Biochemist: The target is a bacterial DNA methyltransferase, possibly just one domain: MTKLYNLKRQKQTRRRLRRDRTKAEAILWSRLRNRQLGYKFRRQYGIGKYVVDFCCPSVKLVVELDGGIHNSPEQAIKDRRRQKFLEDLGLRVKRYLNKDVASNLDDVLKDLFKVCKDLSVGEE

The starting binder is a nanobody, numbered sequentially along its chain: EVQLVESGGGLVQAGGFLRLSCELRGSTLSDYTSAWFRQAPGKEREFVAGMGEMGLYAEFVKGRFTISRDNAKSTVYLQMSSLKPEDTAIYFCARSSRDGFFAGPETFDYWGRGTQVTVSS

A model of the two together, with the target as the first chain:
């Protein structure tokens, strides 16, 4: 009983995290597509061996959605390696939590617009 | 048939300059991603520079190389400066059939035969 309950709990957690990421991606894309912030974004954009959630090529910005606190040292190493690879190519990486996209979308969009604007001016 | 022809390689002393050229035959350059890769003996082919919706450079480039294109000549260039012995490799031109997509070597559909760059100390 205890072992089965713990396995069900772990499975429910994985399903919820996957569902939350999928919802957050759809929500943010619905507000980024068609140059709605004044910048052209791509989703599921390939860069080297990675596929990033969103990219704005004109300002060299990558946007990644994050499920929150990582419990695995292995995942933390992978995340740092991914981040370093993107930054070494000259890309700026901005991360937002899935819950903030879902519950604080206007703040996320305001921050993202400011980041894009700053990167546009800072290129001079 | 699409063909990529590299040229401009050779022997150069450390600190020197080279300009690699990649001529596209059988098509036009517009709307396609072009990239330079390199491969040193015993190593895997690695990304050097790419041009599509944006210009991206590998970190080891550190501002020493510049990718550019001349659509009228259907040619992509890699201007190399401050060359180091570790830049010694065969340099390959590659081209994707997909607009604006940057990815690993497996997403490039066309490859040149390569041009040797040798940097002596």
């Amino acid at each position: 009983m205890t072992k089965l309950y713990n396995l069900k709990r772990q499975k429910q957690t994985r399903r919820r995290l996957r569902r939350d990421r999928t919802k957050a991606e759809a929500i943010l894309w619905s507000r980024l597509r068609n140059r709605q912030l004044g910048y052209k974004f791509r989703r599921q954009y390939g860069i080297g061996k990675y596929v990033v959630d969103f990219c704005c090529p004109s300002v060299k910005l990558v946007v990644e959605l994050d499920g929150g606190i990582h419990n695995s040292p292995e995942q933390a190493i992978k995340d740092r390696r991914r981040q370093k690879f993107l930054e070494d190519l000259g890309l700026r990486v901005k991360r937002y939590l899935n819950k903030d996209v879902a519950s604080n979308l206007d703040d996320v969009l305001k921050d993202l617009f400011k980041v894009c604007k700053d990167l546009s001016v800072g290129e001079e | 048939e699409v063909q990529l022809v590299e040229s401009g390689g050779g022997l150069v002393q450390a600190g020197g300059f080279l300009r690699l050229s990649c001529e596209l035959r059988g098509s036009t350059l517009s709307d396609y991603t072009s990239a330079w890769f390199r491969q040193a003996p015993g190593k895997e082919r690695e990304f050097v520079a790419g041009m599509g919706e944006m210009g991206l450079y590998a970190e080891f480039v550190k501002g020493r190389f510049t990718i550019s294109r001349d659509n009228a000549k259907s040619t992509v260039y890699l201007q190399m400066s401050s060359l180091k012995p570790e830049d010694t490799a065969i340099y390959f031109c590659a081209r994707s059939s997909r607009d604006g997509f940057f990815a690993g070597p497996e997403t490039f559909d066309y490859w040149g035969r390569g041009t040797q760059v040798t940097v002596s100390s």

Where does it sit?

Structural biologist: Its CDR2 lies against target R42, Y45, P57, K60, D88 and L91, and its CDR3 against target Y45 and G46. Framework F47 meets target L89. All structures and binding effects here are computed, not measured, and may be mistaken.

Biochemist: Say we engineer M54->L into CDR2. Gain, loss, or no real change?

Structural biologist: A predicted loss. Binder M54 nestles among target Y45, P57, K60 and L91, while the leucine variant cannot be placed reliably. Flexible methionine probably fits where a branched chain doesn't.

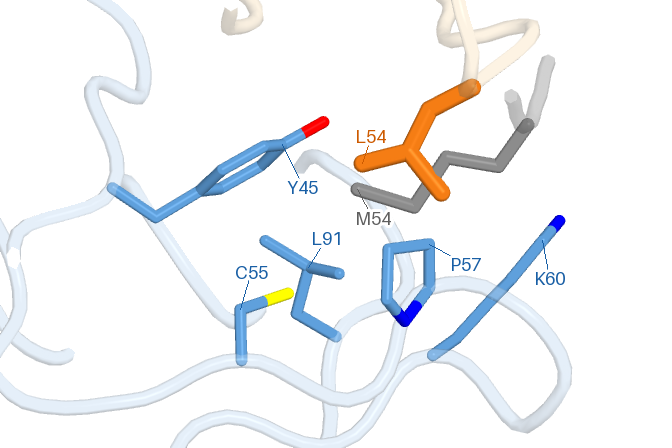
M54->L beside target Y45, P57, K60 and L91, with the old side chain gray, the new orange and target residues blue. The close-ups each come from a single predicted structure, whose polar contacts are dashed; some don't hold up in repeat predictions, and the text doesn't count them.

Biochemist: Evaluate G55->K in CDR2 with D99->E in CDR3.

Structural biologist: Predicted affinity increases, making this the incumbent. Binder K55 keeps glycine's backbone hydrogen bond to target K60, and E99 grazes target R42, where aspartate had no steady contact. Binder F101 gains backbone hydrogen bonds with target G46 and I47. That strand pairing may help, but neither swap is isolated.

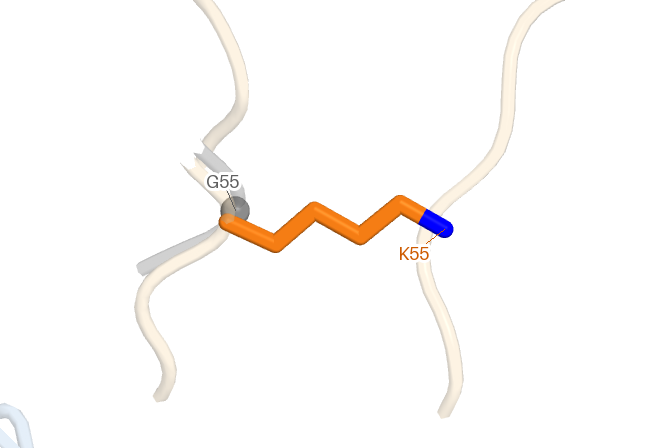
G55->K, with no target residue near enough to draw.

Biochemist: I only have budget for variants that improve binding. Does E53->N with A103->Y qualify?

Structural biologist: It doesn't; predicted binding falls sharply, with no trustworthy pose. Binder E53 salt-bridges target R42 and hydrogen-bonds to Y45, and neutral asparagine cannot replace that charge. Tyrosine might also crowd the spot where CDR3's A103 brushes target I47, G48, F85 and L89.

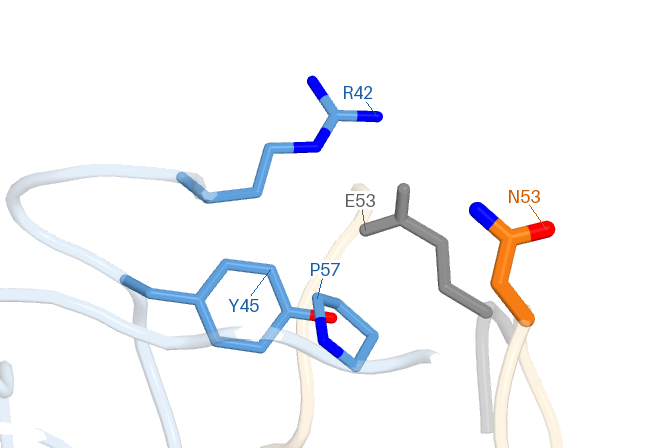
E53->N laid onto the incumbent's pose, near target R42, Y45 and P57.

Biochemist: Suppose we put G104->Q into CDR3. Gain, loss, or neither?

Structural biologist: A large predicted loss. Glutamine presses against target G48, which glycine only skimmed. Contacts appear elsewhere too, including binder A103 with target L89, so the contacts don't explain the drop.

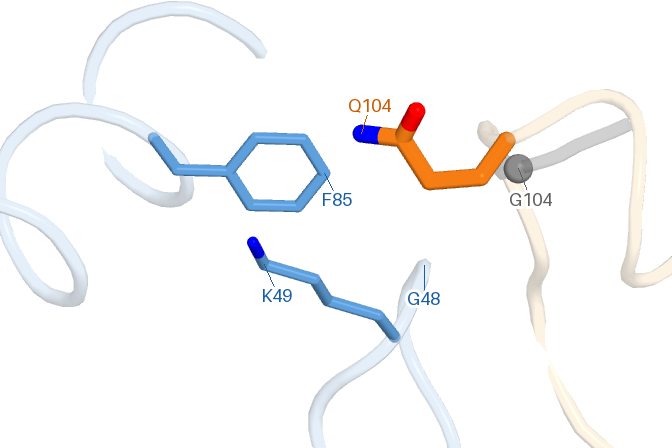
G104->Q beside target G48, K49 and F85.

Biochemist: What do G100->S, F102->V, G104->H and T107->I, all in CDR3, do to affinity?

Structural biologist: It is predicted to decrease. Binder S100 loses glycine's light touch on target Y45 and G46, and I107 loses threonine's on G48. V102 meets target G48 rather than G46, and H104 leans on G48 too. The loop may sit less well, but no single swap can be blamed.

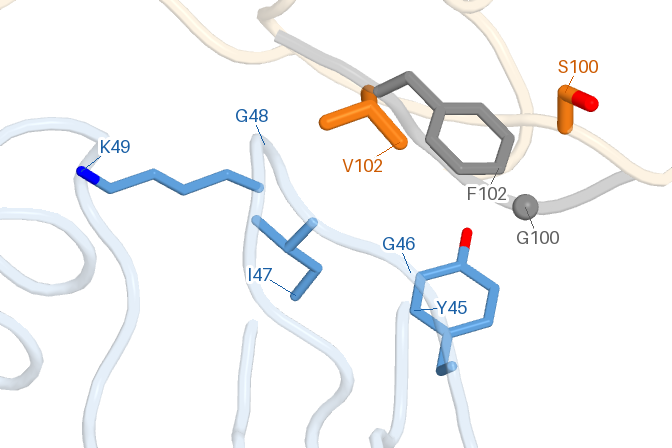
F102->V and G100->S along target Y45 through K49.

Biochemist: Does A103->L alone earn a place in the budget?

Structural biologist: No; predicted binding goes down. Leucine rests on target G48 and L89, which alanine merely grazed, while binder F101 trades its backbone bond with target I47 for one with G48. Perhaps this loop accommodates the extra bulk poorly.

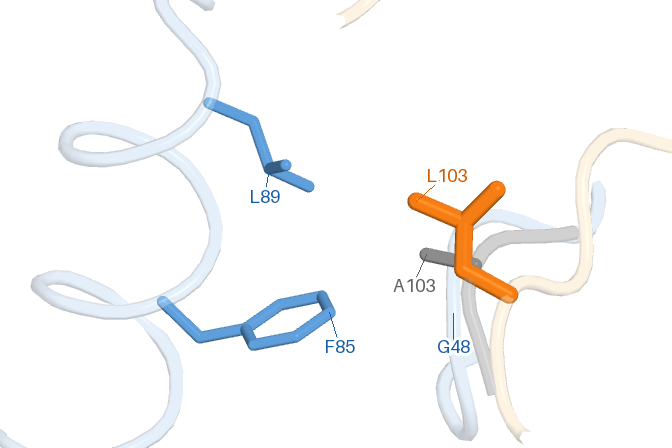
A103->L beside target G48, F85 and L89.

Biochemist: Say we make L56->V in CDR2 with F102->I. Which way does binding go?

Structural biologist: A predicted loss. Binder L56 spans target L89 and L91, but valine reaches only L89. Isoleucine hardly meets target G46, where the ring lay. Both smaller side chains plausibly bury less surface.

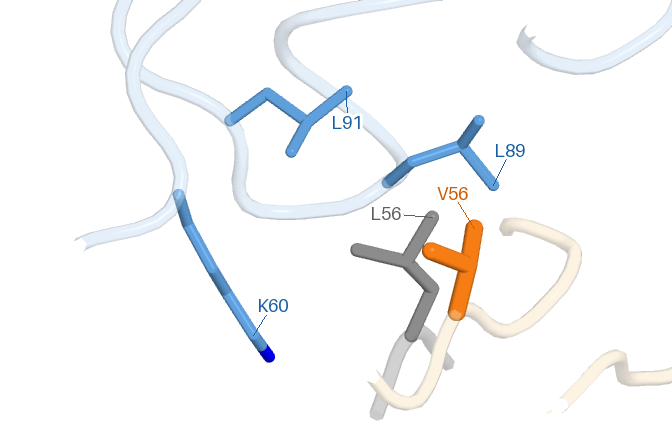
L56->V near target K60, L89 and L91.

Biochemist: Evaluate L56->F, Y57->F, E59->N and A103->S.

Structural biologist: Predicted affinity drops steeply, and the complex is too uncertain to read. In the incumbent, L56, Y57, E59 and A103 all border the target helix carrying D88 and L89. Reshaping so much of that surface may spoil the fit.

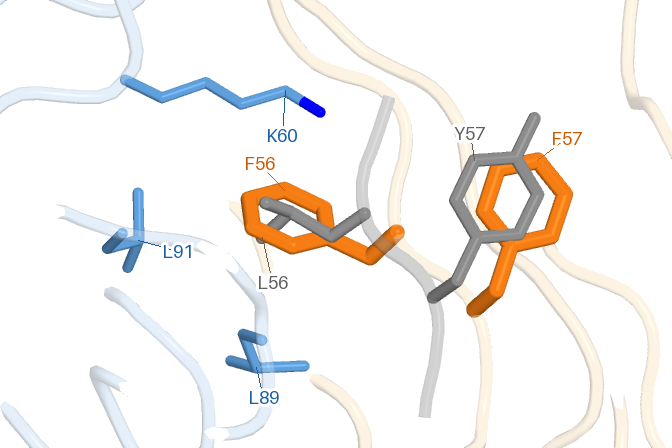
L56->F and Y57->F near target K60, L89 and L91.

Biochemist: Is L29->V with S97->N, G100->T and A103->L worth funding?

Structural biologist: No; predicted binding is flat, so the incumbent stays. Binder positions 29 and 97 make no steady contact either way. T100 settles against target Y45 and G46, and L103 meets G48 and L89, adding a backbone bond with G48. Binder F47 leaves target L89, though. The accompanying swaps seem to offset leucine's earlier cost.

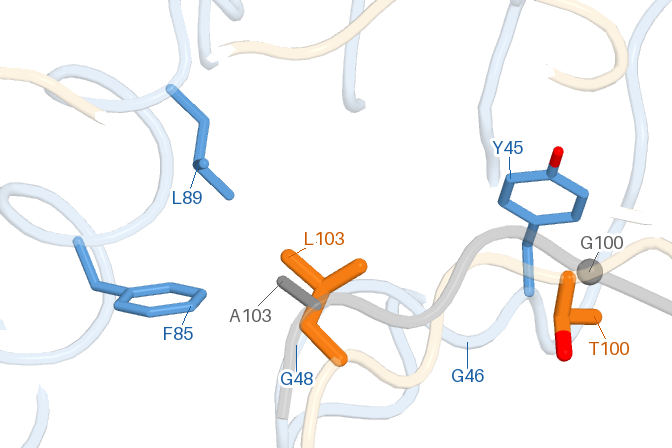
A103->L and G100->T near target Y45, G46, G48, F85 and L89.

Biochemist: Suppose we introduce F101->V. Gain, loss, or no change?

Structural biologist: A predicted loss. Valine still pairs with the target backbone, at G46 and G48, but the ring's contact with target Y45 is gone. The pose shifts, pulling binder M54 and K55 off target K60 and F47 off L89. The ring probably helps position the whole nanobody.

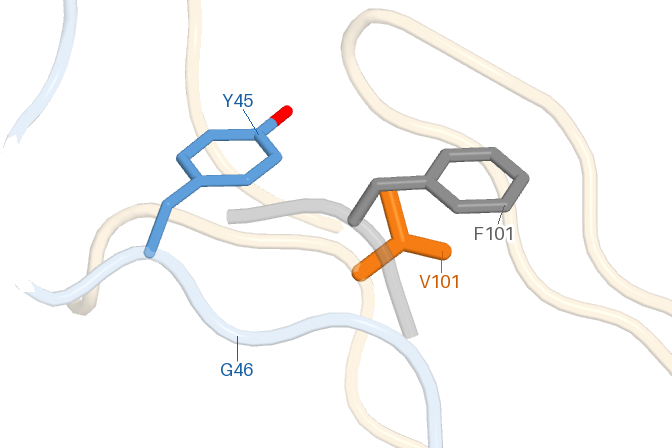
F101->V beside target Y45 and G46.

Biochemist: How does affinity respond to L56->G with E99->D?

Structural biologist: A large decrease is predicted, with no dependable pose. Glycine removes the side chain covering target L89 and L91. I suspect that more than shortening the acid near target R42, since the starting binder docks with D99.

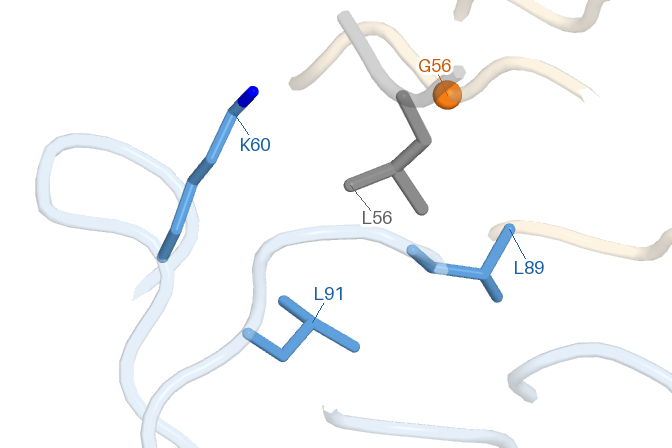
L56->G near target K60, L89 and L91.

Biochemist: Does G52->F in CDR2 qualify for funding?

Structural biologist: It doesn't; predicted binding plunges, and no convincing complex emerges. Binder G52 has no steady target contact but adjoins E53, so a ring could obstruct the interface or distort the loop.

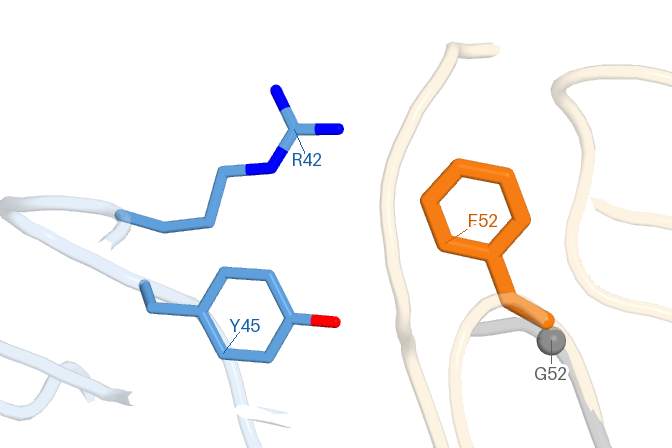
G52->F near target R42 and Y45.

Biochemist: Say we combine E59->L, E99->D, G100->N and A103->L. Gain or loss?

Structural biologist: A predicted gain, and the new incumbent. Binder L59 keeps the contact with target D88 without glutamate's like charge. D99 salt-bridges target R42, N100 lies against Y45 and G46, and L103 meets G48 and L89, bonding to G48's backbone. Binder E53 also reaches target K40, and F101's backbone bond moves from target I47 to G48. Binder F47 and M54 let go of target L89 and K60, respectively. Better charge matching may contribute, but the credit belongs to the set.

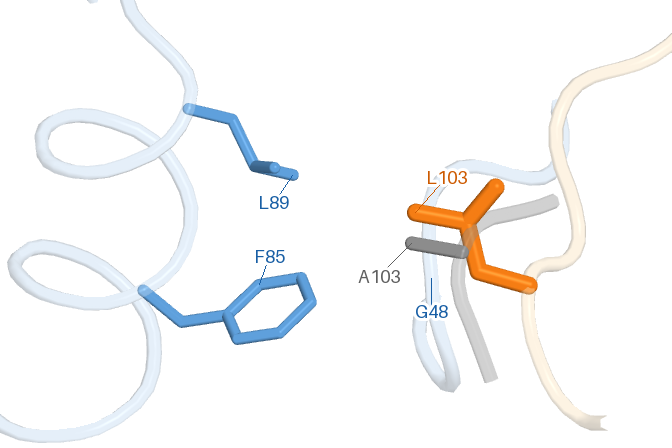
A103->L near target G48, F85 and L89.

Biochemist: Evaluate M54->Y, D99->F, N100->K and F102->L.

Structural biologist: Predicted affinity collapses, leaving no credible pose. The variant removes the acid facing target R42, puts lysine nearby, takes the ring off target G46 and V51, and enlarges the residue against target P57 and L91. Any of these could be responsible.

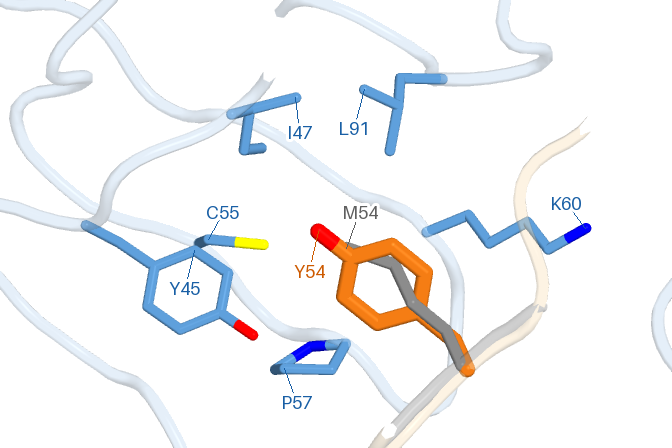
M54->Y laid onto the incumbent's pose, near target Y45, I47, P57, K60 and L91.

Biochemist: Does G104->Q qualify on this incumbent?

Structural biologist: It qualifies; predicted binding goes up, and we keep it. Glycine had no steady contact here, whereas glutamine lies against target K49, and binder M54 regains target K60. Earlier this swap met G48 and fared far worse, so the intervening swaps probably change how the loop presents it.

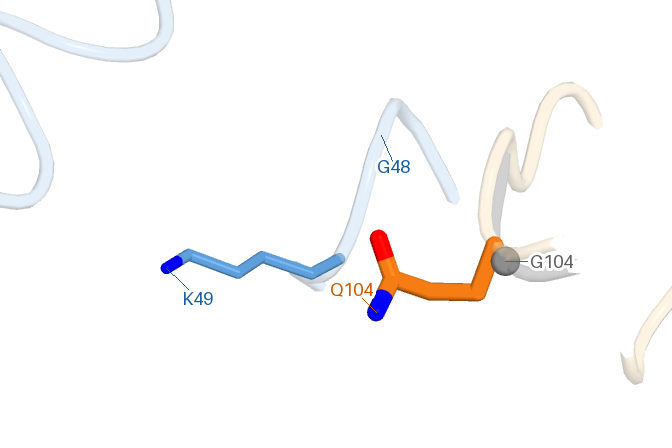
G104->Q beside target G48 and K49.

Biochemist: Which design is best overall?

Structural biologist: That one, with a confidently modelled interface and predicted binding far better than the start. It carries G55->K, E59->L, G100->N, A103->L and G104->Q: EVQLVESGGGLVQAGGFLRLSCELRGSTLSDYTSAWFRQAPGKEREFVAGMGEMKLYALFVKGRFTISRDNAKSTVYLQMSSLKPEDTAIYFCARSSRDNFFLQPETFDYWGRGTQVTVSS

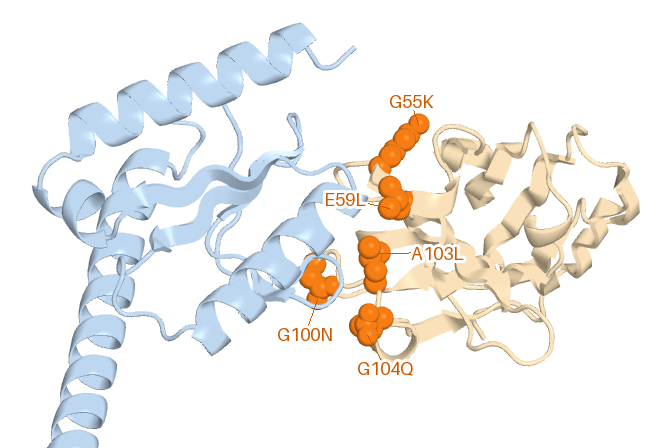
The final complex, target pale blue and binder pale orange, with side chains that differ from the start as orange spheres.

Biochemist: So what does this target want?

Structural biologist: The predictions favor acids at binder 53 and 99 facing target R42, with E53 also reaching K40. They favor methionine at 54 against target P57 and L91, leucine at 56 across L89 and L91, and possibly an uncharged residue at 59 beside D88. CDR3 does best pairing its backbone with target G46 and G48, with phenylalanines at 101 and 102. L103 and Q104 are favored only in the right company, here including L59, D99 and N100. The predictions argue against bulk at 52, replacing M54, and shrinking 56, 101 or 102.